The starting design is an antibody Fv that sits against a largely helical face of ribosomal protein L7Ae from Bacillaceae, touching it with both variable domains.

Target sequence: MGKYLNLIGLAYRARKVSLGEDSILQDIRSRKATLVLIANDASGNTRKRLTDKCNSYDIPYRIVGSRQELSHALGKEDRVAVSVKDEGFAKKLMQLIND

Starting design: VH: QVQLPESGPRLVKPSETLSLTCSVSGESISIENYIWTWIRQHPGKGLEWIGNIDSSGSTNYSPSLKTRLTISIDTSKNQFYLRLNSATAADTAVYYCARGWNLSDKGIGGLQTIYVWGQGTTVTVSS VL: DIVMTQSPLSLPVTPGEPASISCRSSQSLDNGLGIDMLDWYLQKPGQSPQLLIYLNDIRASGVPDRFSGSGSGTYFTLKISRVEAEDVGVYYCMQGLQSPFTFGQGTKVEIK

Computed backbone of the complex, before any changes:
């Protein structure tokens, strides 16, 4: 498992991650989201809704990993995206993803 | 927003029980993945982890103290407690309660970070 | 028990200059998946400790970017790129890998 996937799991357990499209959109609109990660196999509709909302509120996002990888890192099923609500986790995640 | 004031007697006689309360405000103590922790600091010394408890009541204690130590939680009062039996002068310290993240899926003894600290309360064990 | 050893124990500094504190653990702090369970705290005079850096190199919320953490395995460093007067206090590393969770001895940073 890549380091960024392990870090997502730790951030989730630290309660710095929201799951589910409605919660993620709420985090974006309230500007609580500091980074949104979207699986590279998300549906076109899901990707468009999330990226459009991120762009409207100037929230950074990355399209990385698969639904299976994100779900496994979180210990969950059927997860296509996550909202990260902590600047420290978000910055480190972006570093790990860009490497 | 989360605050963790400690309270209890500041003077404890030798052989008596040291008892402290941490009153959690700003957030519910029953939220999962948080660990409620006691740490102490002897005069002029560093920090010593004492033990912790989760919202289910599972505890983990420092081996050096565990024969005298009880940590308990009352989710209805949003409080957790420290009892240290048979106090001696060596137990004189500043006592902190703290909130940590449980970063492990394997229970209270694994991966943790302490994130929020109380103000600390000084307890003196003396005649 | 994992023993945490800090160096130096006393660090006089001049404002505006860099400072560096090391922390060594008696065994690896890697969580098995490439994340080191090493946290840094600052206890300012008369205050309780506050989290500065967690998981080796993640700054806690509100911590200025002049603070950074680095290292891996058994050897870790906290750096302050330009020390300010409010940075005085005692710095502690802590391992969060396994119980009993243990702290270094502390490094007292003071203006000389």
């Amino acid at each position: 498992m890549g380091k960024y996937l392990n870090l997502i799991g730790l951030a989730y357990r630290a309660r710095k991650v929201s799951l589910g499209e409605d919660s993620i959109l709420q985090d974006i609109r309230s500007r609580k989201a500091t980074l949104v990660l979207i699986a590279n196999d998300a549906s076109g509709n899901t990707r468009k809704r999330l990226t459009d909302k991120c762009n409207s509120y100037d929230i950074p996002y990355r399209i990385v990993g698969s639904r299976q990888e994100l779900s496994h890192a979180l210990g969950k099923e059927d997860r296509v995206a996550v909202s990260v609500k902590d600047e420290g986790f978000a910055k480190k995640l972006m570093q790990l993803i860009n490497d | 927003q989360v605050q963790l004031p400690e309270s209890g007697p500041r003077l404890v006689k030798p052989s008596e029980t040291l008892s402290l309360t941490c009153s959690v405000s700003g957030e519910s103590i029953s939220i999962e993945n948080y660990i409620w922790t006691w740490i102490r600091q002897h005069p002029g010394k560093g920090l010593e982890w004492i033990g912790n408890i989760d919202s289910s009541g599972s505890t983990n204690y420092s081996p050096s103290l565990k024969t005298r130590l009880t940590i308990s939680i009352d989710t209805s009062k949003n409080q957790f407690y420290l009892r240290l039996n048979s106090a001696t002068a060596a137990d004189t310290a500043v006592y902190y309660c703290a909130r940590g993240w449980n970063l492990s899926d394997k229970g209270i003894g694994g991966l943790q970070t302490i994130y929020v600290w109380g103000q600390g309360t000084t307890v003196t064990v003396s005649s | 028990d994992i023993v945490m050893t800090q160096s130096p124990l006393s660090l006089p500094v001049t404002p505006g200059e860099p400072a560096s504190i090391s922390c060594r653990s008696s065994q690896s702090l890697d969580n098995g998946l490439g994340i080191d369970m090493l946290d840094w705290y600052l206890q300012k005079p008369g205050q309780s400790p506050q989290l500065l850096i967690y998981l080796n190199d993640i700054r806690a919320s509100g911590v200025p970017d002049r603070f950074s953490g680095s290292g891996s395995g058994t050897y870790f460093t906290l750096k302050i790129s330009r020390v300010e007067a409010e940075d005085v206090g005692v710095y502690y590393c802590m391992q969060g890998l396994q119980s009993p969770f243990t702290f270094g001895q502390g490094t007292k940073v003071e203006i000389k």

Residues are numbered sequentially along each chain; those marked VH or VL belong to the antibody, and all others to the target. All structures are computed, and so is every judgement of whether binding rises, falls or holds; nothing is measured.

From CDR-H3, VH Leu103 lies against Leu10, Arg13 and Ala14 and makes a backbone hydrogen bond to Arg13, while VH Trp101 covers Ala14 and Lys16. VH Ile31 and VH Tyr34 meet the loop residue Arg15. CDR-L1 rests on Asn6 and Leu10, and CDR-L2 faces the helix bearing Gly88, Phe89, Lys91 and Lys92. Each mutant is made from, and compared with, the best design so far, called the template.

## VL Leu33Asp

With VL Leu33Asp, predicted affinity for the target is maintained. The CDR-L1 leucine touches Asn6 and hydrogen-bonds to it through the backbone; aspartate keeps the contact without the bond. A hydrophobic side chain therefore seems unnecessary beside this polar residue. The template is unchanged, as after any tie.

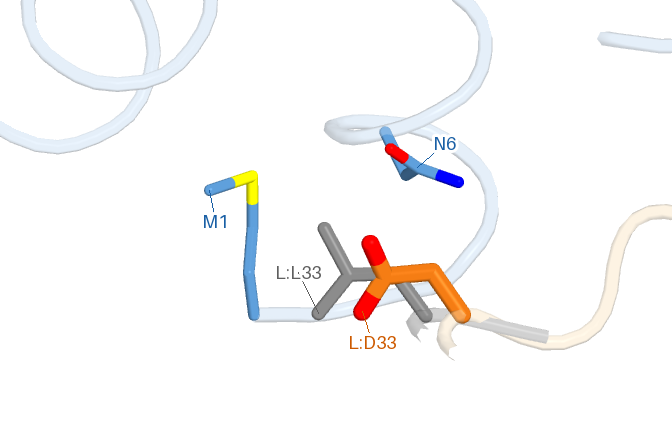
VL Leu33Asp near Met1 and Asn6, with the old side chain gray, the new one orange and target residues blue. Each close-up shows one of several predicted models, with close polar atoms joined by dashes; the text goes by what most predictions agree on, which may be fewer bonds.

## VL Leu55Phe/Asp57Gly

The computed consequence of VL Leu55Phe/Asp57Gly is preserved binding. In CDR-L2, the larger phenylalanine keeps the contact with Phe89 and also reaches Leu7 and Leu10, whereas glycine gives up the packing and salt bridge with Lys92. A gain may offset a loss, or both may matter little. Neither mutation is kept.

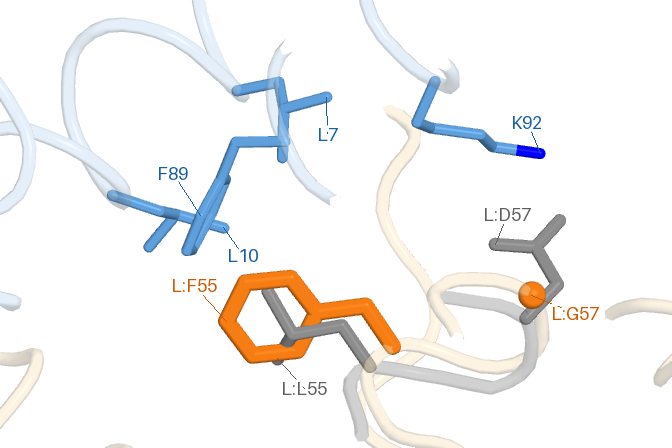
VL Leu55Phe/Asp57Gly with Leu7, Leu10, Phe89 and Lys92.

## VL Asp57Asn

VL Asp57Asn, compared with the template, is predicted to preserve affinity. The neutral amide trades the salt bridge to Lys92 for a hydrogen bond, and elsewhere VH Asn33 comes to rest on Arg13. The negative charge appears dispensable, though the template retains it.

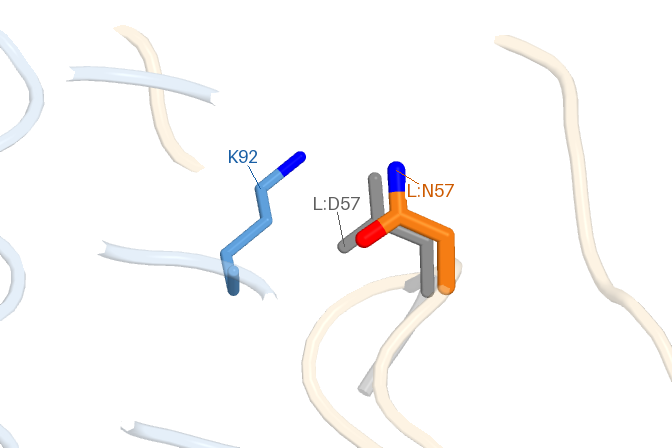
VL Asp57Asn beside Lys92.

## VH Leu103Gln/VL Ile35Ala

Following VH Leu103Gln/VL Ile35Ala, the modelled complex is far less stable. Both original side chains touch Leu10, so making one polar and shortening the other plausibly strips hydrophobic cover from that helix. The mutant cannot be placed reliably on the target, and the loss cannot be apportioned between its mutations. It is discarded.

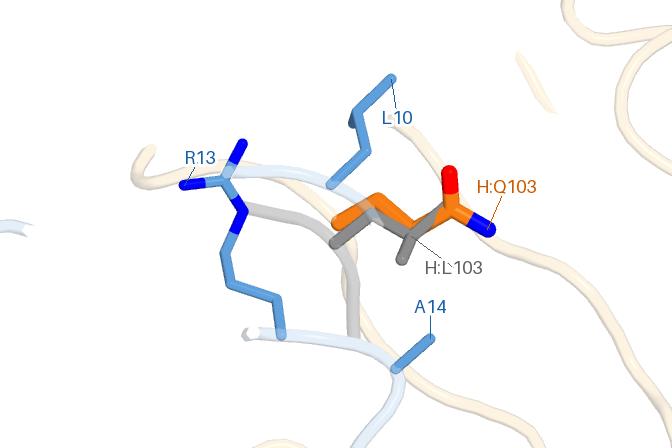
VH Leu103Gln with Leu10, Arg13 and Ala14.

## VL Gly34Ala

With VL Gly34Ala, expected affinity is maintained. Glycine at this CDR-L1 position only grazes Lys3, and alanine, with its added methyl group, settles against it. So small a contact with a flexible lysine apparently adds little, and the glycine stays.

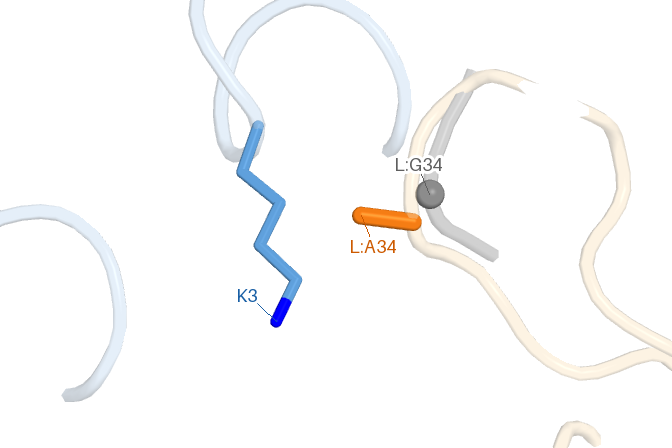
VL Gly34Ala beside Lys3.

## VL Leu33Asn/Ile35Ala

The predicted consequence of VL Leu33Asn/Ile35Ala is strengthened binding. Where leucine bonded to Asn6 through its backbone, VL Asn33 offers a polar amide, hydrogen-bonding to Asn6 and lying against both Asn6 and Leu10. VL Ala35 loses the isoleucine's packing on those two residues and only brushes Leu7, Leu10 and Lys92.

Elsewhere, VL Gly32 gains a backbone hydrogen bond to Asn6, VH Asn33 meets Arg13, and VL Arg59 is no longer near the like-charged Lys91. Better polar pairing around Asn6 may explain the gain, but this mutant isolates neither mutation. Both pass into the new template.

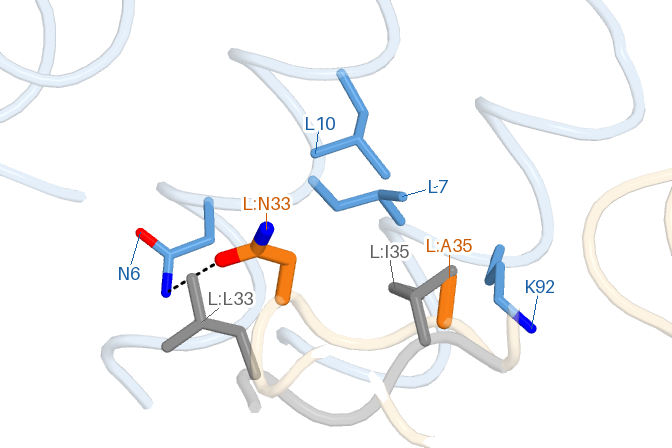
VL Leu33Asn/Ile35Ala with Asn6, Leu7, Leu10 and Lys92, the old binder superimposed on the new pose.

## VH Leu103Lys

VH Leu103Lys, compared with the new template, is predicted to reduce affinity sharply. The leucine sits on Ala14 with its backbone bonded to Arg13, whereas the lysine mutant has no dependable binding geometry. A positive charge is probably ill suited to a nonpolar spot flanked by Arg13 and Arg15. Leucine is retained.

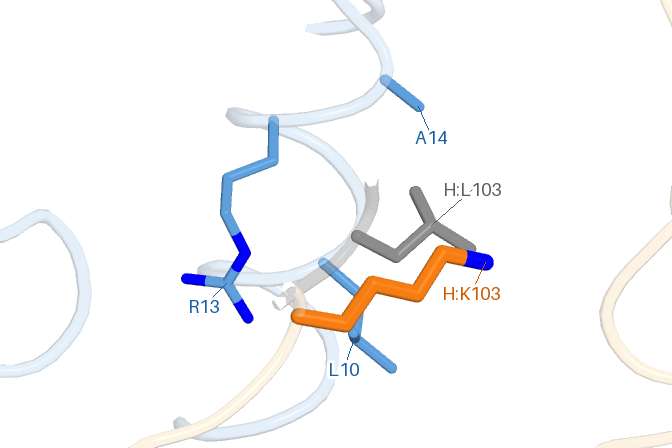
VH Leu103Lys with Leu10, Arg13 and Ala14.

## VH Asn33Glu

Following VH Asn33Glu, the computed complex is less stable. This CDR-H1 residue still touches Arg13 and now also reaches Arg15, forming a salt bridge. Across the interface, however, VL Gly32 loses its bond to Asn6 and VL Asn33 its contact with Leu10. The ion pair may not repay these losses and the cost of desolvating a carboxylate. The mutation is dropped.

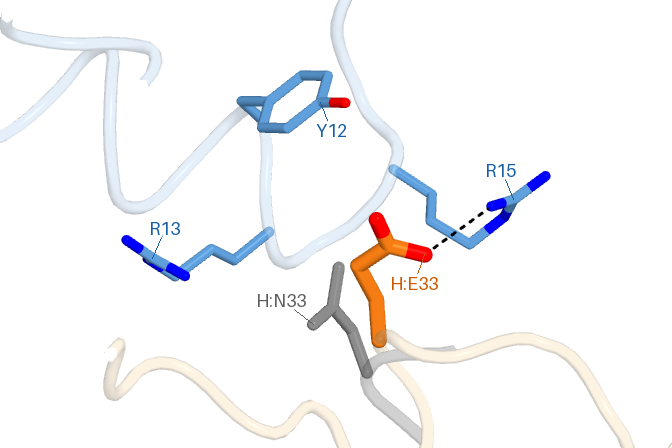
VH Asn33Glu with Tyr12, Arg13 and Arg15.

## VH Tyr34Ser/Asn102Leu

With VH Tyr34Ser/Asn102Leu, predicted affinity worsens. The tyrosine lies against Arg15, but the short serine makes no lasting contact with the target. VH position 102, in CDR-H3, only skims Arg13 as either residue. Aromatic rings pack well with arginine, so losing one is a plausible cause, although the two mutations are not separated. Neither is kept.

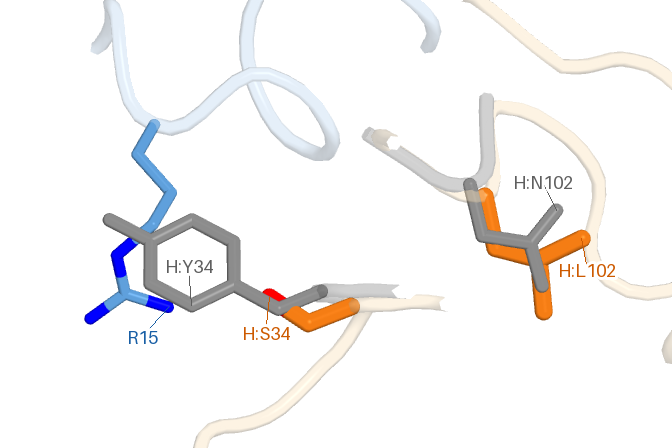
VH Tyr34Ser/Asn102Leu with Arg15.

## VH Ile31Val/Ser104Arg

The modelled consequence of VH Ile31Val/Ser104Arg is greatly weakened binding. Valine, one carbon smaller, nearly loses touch with Arg15, and VL Ile58 parts from Lys92. The new CDR-H3 arginine, like the serine, hardly reaches Arg13, but it adds positive charge near a basic surface. Lost packing and repulsion may both contribute, though the contacts alone scarcely explain so large a fall. The template stands.

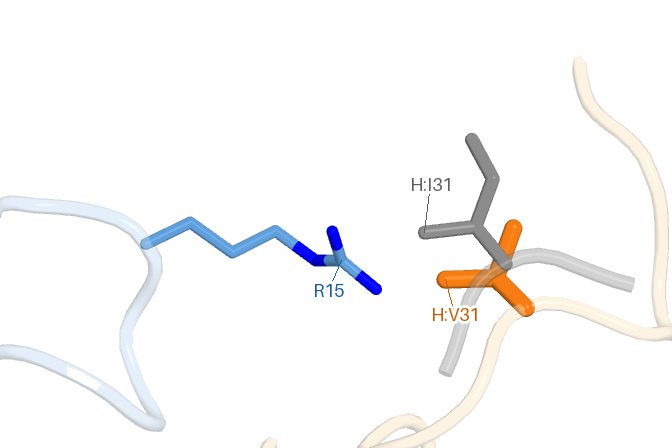
VH Ile31Val beside Arg15.

## VL Asp57Glu

VL Asp57Glu is predicted to preserve the template's affinity. The longer acid keeps the salt bridge with Lys92, while VL Ile58 loses its contact with that lysine and VH Tyr34 gains a hydrogen bond to Arg15. The flexible lysine seems to accommodate either length, and aspartate remains.

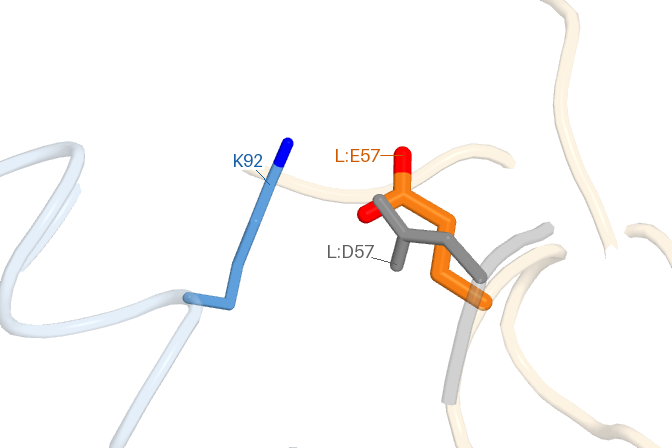
VL Asp57Glu beside Lys92.

## VH Leu103Ile

Following VH Leu103Ile, the predicted complex is far less stable. The leucine's contact with Ala14 and backbone bond to Arg13 give way to a model with no trustworthy placement, and the mutant is rejected. Isoleucine matches leucine in size and hydrophobicity but branches nearer the backbone. Taken with the lysine result, this suggests that the site selects for shape as well as nonpolar character.

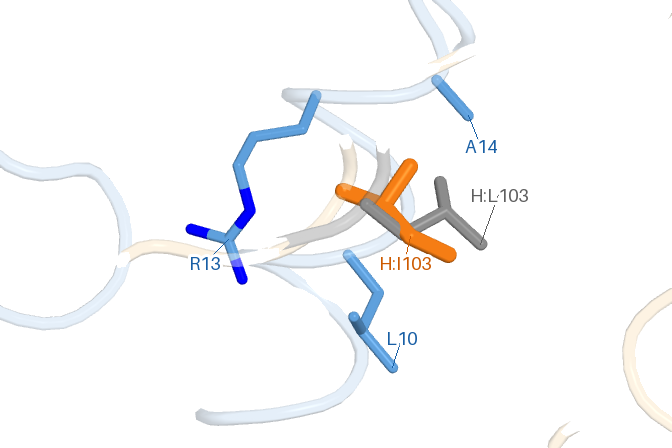
VH Leu103Ile with Leu10, Arg13 and Ala14.

## VL Tyr54Ile

With VL Tyr54Ile, computed affinity is maintained. This framework position rests on Phe89 with either side chain, so an aliphatic surface seems to serve as well as a ring. Other contacts shift in both directions: VL Asp57 adds packing with Lys92, for example, while VL Gly32 loses its bond to Asn6 and VL Arg59 approaches Lys91. The tyrosine stays.

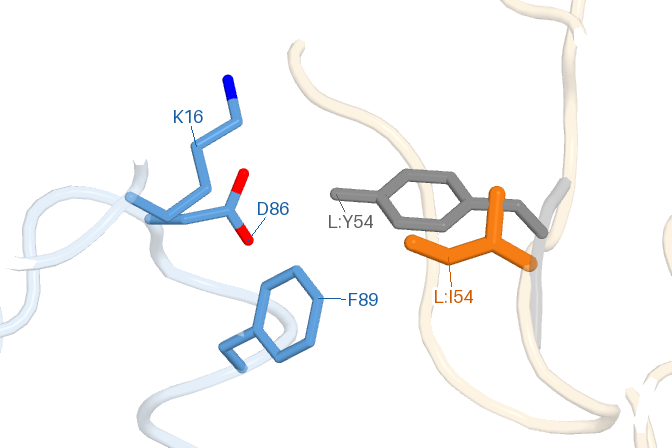
VL Tyr54Ile with Lys16, Asp86 and Phe89.

## VL Ala35Ile

The expected consequence of VL Ala35Ile, a return to the starting residue, is strengthened binding. Isoleucine fits against Leu7 and Leu10, which alanine scarcely reaches. VH Leu103 also regains Leu10, and VL Asn31 bonds to Asn6 in place of VL Gly32. Fuller hydrophobic packing seems to outweigh VL Asn33 leaving Leu10 and VL Arg59 again nearing Lys91.

This mutant becomes the template. It differs from the start only by VL Leu33Asn, which implies that the asparagine drove the earlier gain despite the accompanying alanine.

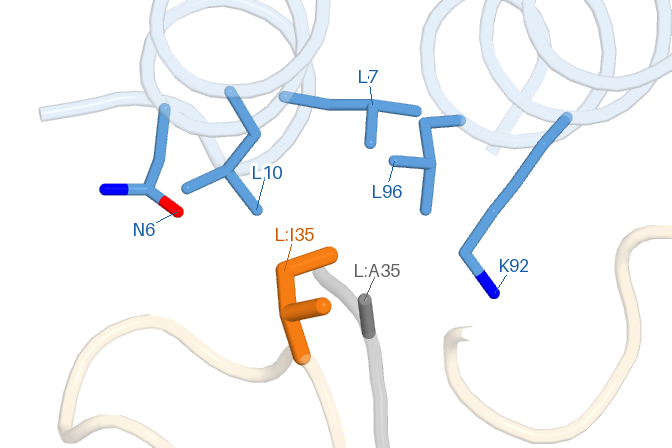
VL Ala35Ile with Asn6, Leu7, Leu10, Lys92 and Leu96.

## VH Thr113Val

VH Thr113Val, compared with this template, is predicted to enhance affinity. Neither residue at this CDR-H3 position makes a persistent contact with the target, yet VH Trp101 now reaches Phe89 and VH Asn33 hydrogen-bonds to the backbone of Arg13. The effect is presumably indirect: exchanging a hydroxyl for a methyl group may alter how the loop is seated. The valine is carried forward.

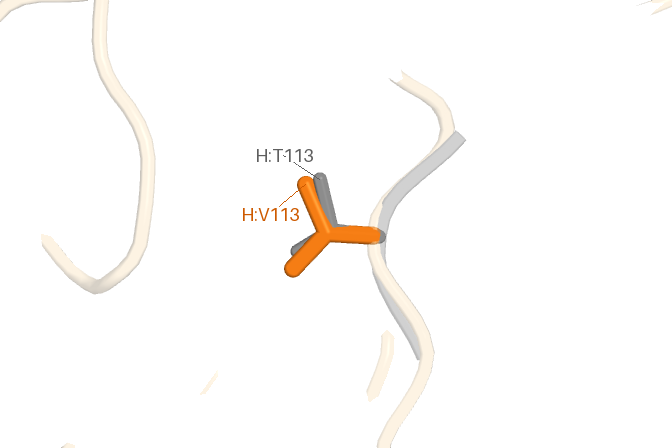
VH Thr113Val, with no target residue near enough to be drawn.

## VH Asp105Ser

Following VH Asp105Ser, the modelled complex is about equally stable. Both side chains at this CDR-H3 position make only glancing contact with Arg13. The aspartate forms no salt bridge, which may be why removing its charge costs little. The template is unchanged.

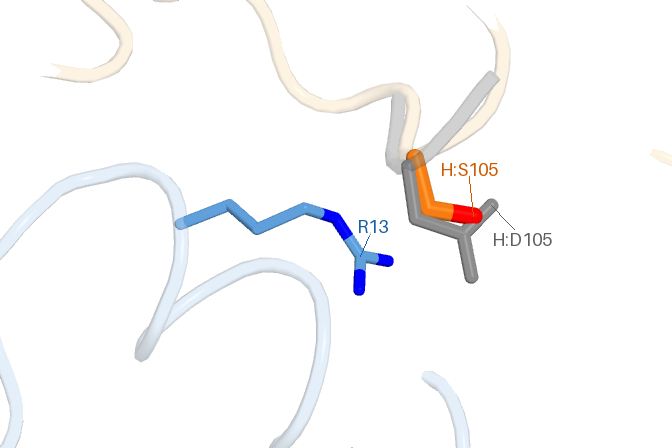
VH Asp105Ser near Arg13.

## VH Asp54Asn

With VH Asp54Asn, predicted affinity is maintained. This CDR-H2 position does not engage the target as either acid or amide, consistent with its charge mattering little. The mutation is not adopted.

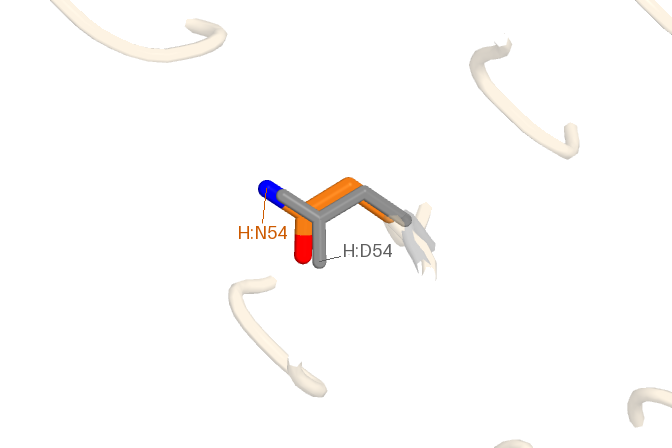
VH Asp54Asn, with no target residue close enough to appear.

## VL Met37Phe

The computed consequence of VL Met37Phe is preserved binding. The CDR-L1 methionine has no sustained contact with the target, whereas phenylalanine reaches Leu10. The contacts do not show why the extra packing brings no benefit, although that leucine may already be adequately covered. Methionine is retained.

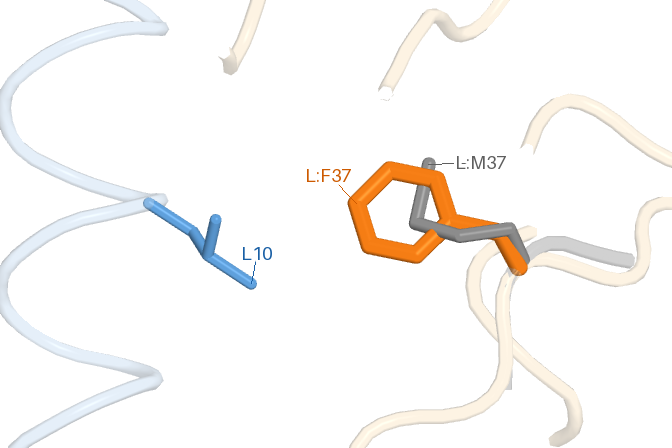
VL Met37Phe beside Leu10.

## The resulting design and its interface

The best design carries VL Leu33Asn and VH Thr113Val. Its interface is modelled with confidence, and it is predicted to bind far better than the start.

Final design: VH: QVQLPESGPRLVKPSETLSLTCSVSGESISIENYIWTWIRQHPGKGLEWIGNIDSSGSTNYSPSLKTRLTISIDTSKNQFYLRLNSATAADTAVYYCARGWNLSDKGIGGLQVIYVWGQGTTVTVSS VL: DIVMTQSPLSLPVTPGEPASISCRSSQSLDNGNGIDMLDWYLQKPGQSPQLLIYLNDIRASGVPDRFSGSGSGTYFTLKISRVEAEDVGVYYCMQGLQSPFTFGQGTKVEIK

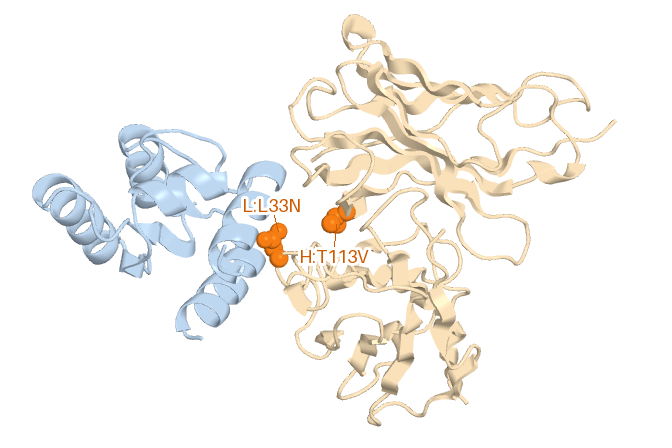
The whole final complex, with the target pale blue, the binder pale orange and side chains that differ from the start as orange spheres.

The predictions favor a binder that covers the nonpolar surface formed by Leu10, Ala14 and Phe89. This calls for leucine at VH 103 and isoleucine rather than alanine at VL 35. Phe89 is met by VH Trp101, VL Ile58 and hydrophobic residues at VL 54 and 55, where both aromatic and aliphatic side chains appear acceptable. Away from direct contact, valine is preferred to threonine at VH 113.

Around this patch, the favored partners are mostly neutral: asparagines at VL 31 and 33 for Asn6, asparagine at VH 33 for Arg13, and probably the bulk of VH Ile31 and VH Tyr34 for Arg15, though each of those two is mutated only in a pair. Opposite Lys92, either an acid or an amide serves at VL 57.

Above all, the predictions argue against replacing VH Leu103, even with isoleucine. They also disfavor glutamate at VH 33, despite its salt bridge, and combinations that trim the side chains on Arg15, especially the one that adds a positive charge near Arg13.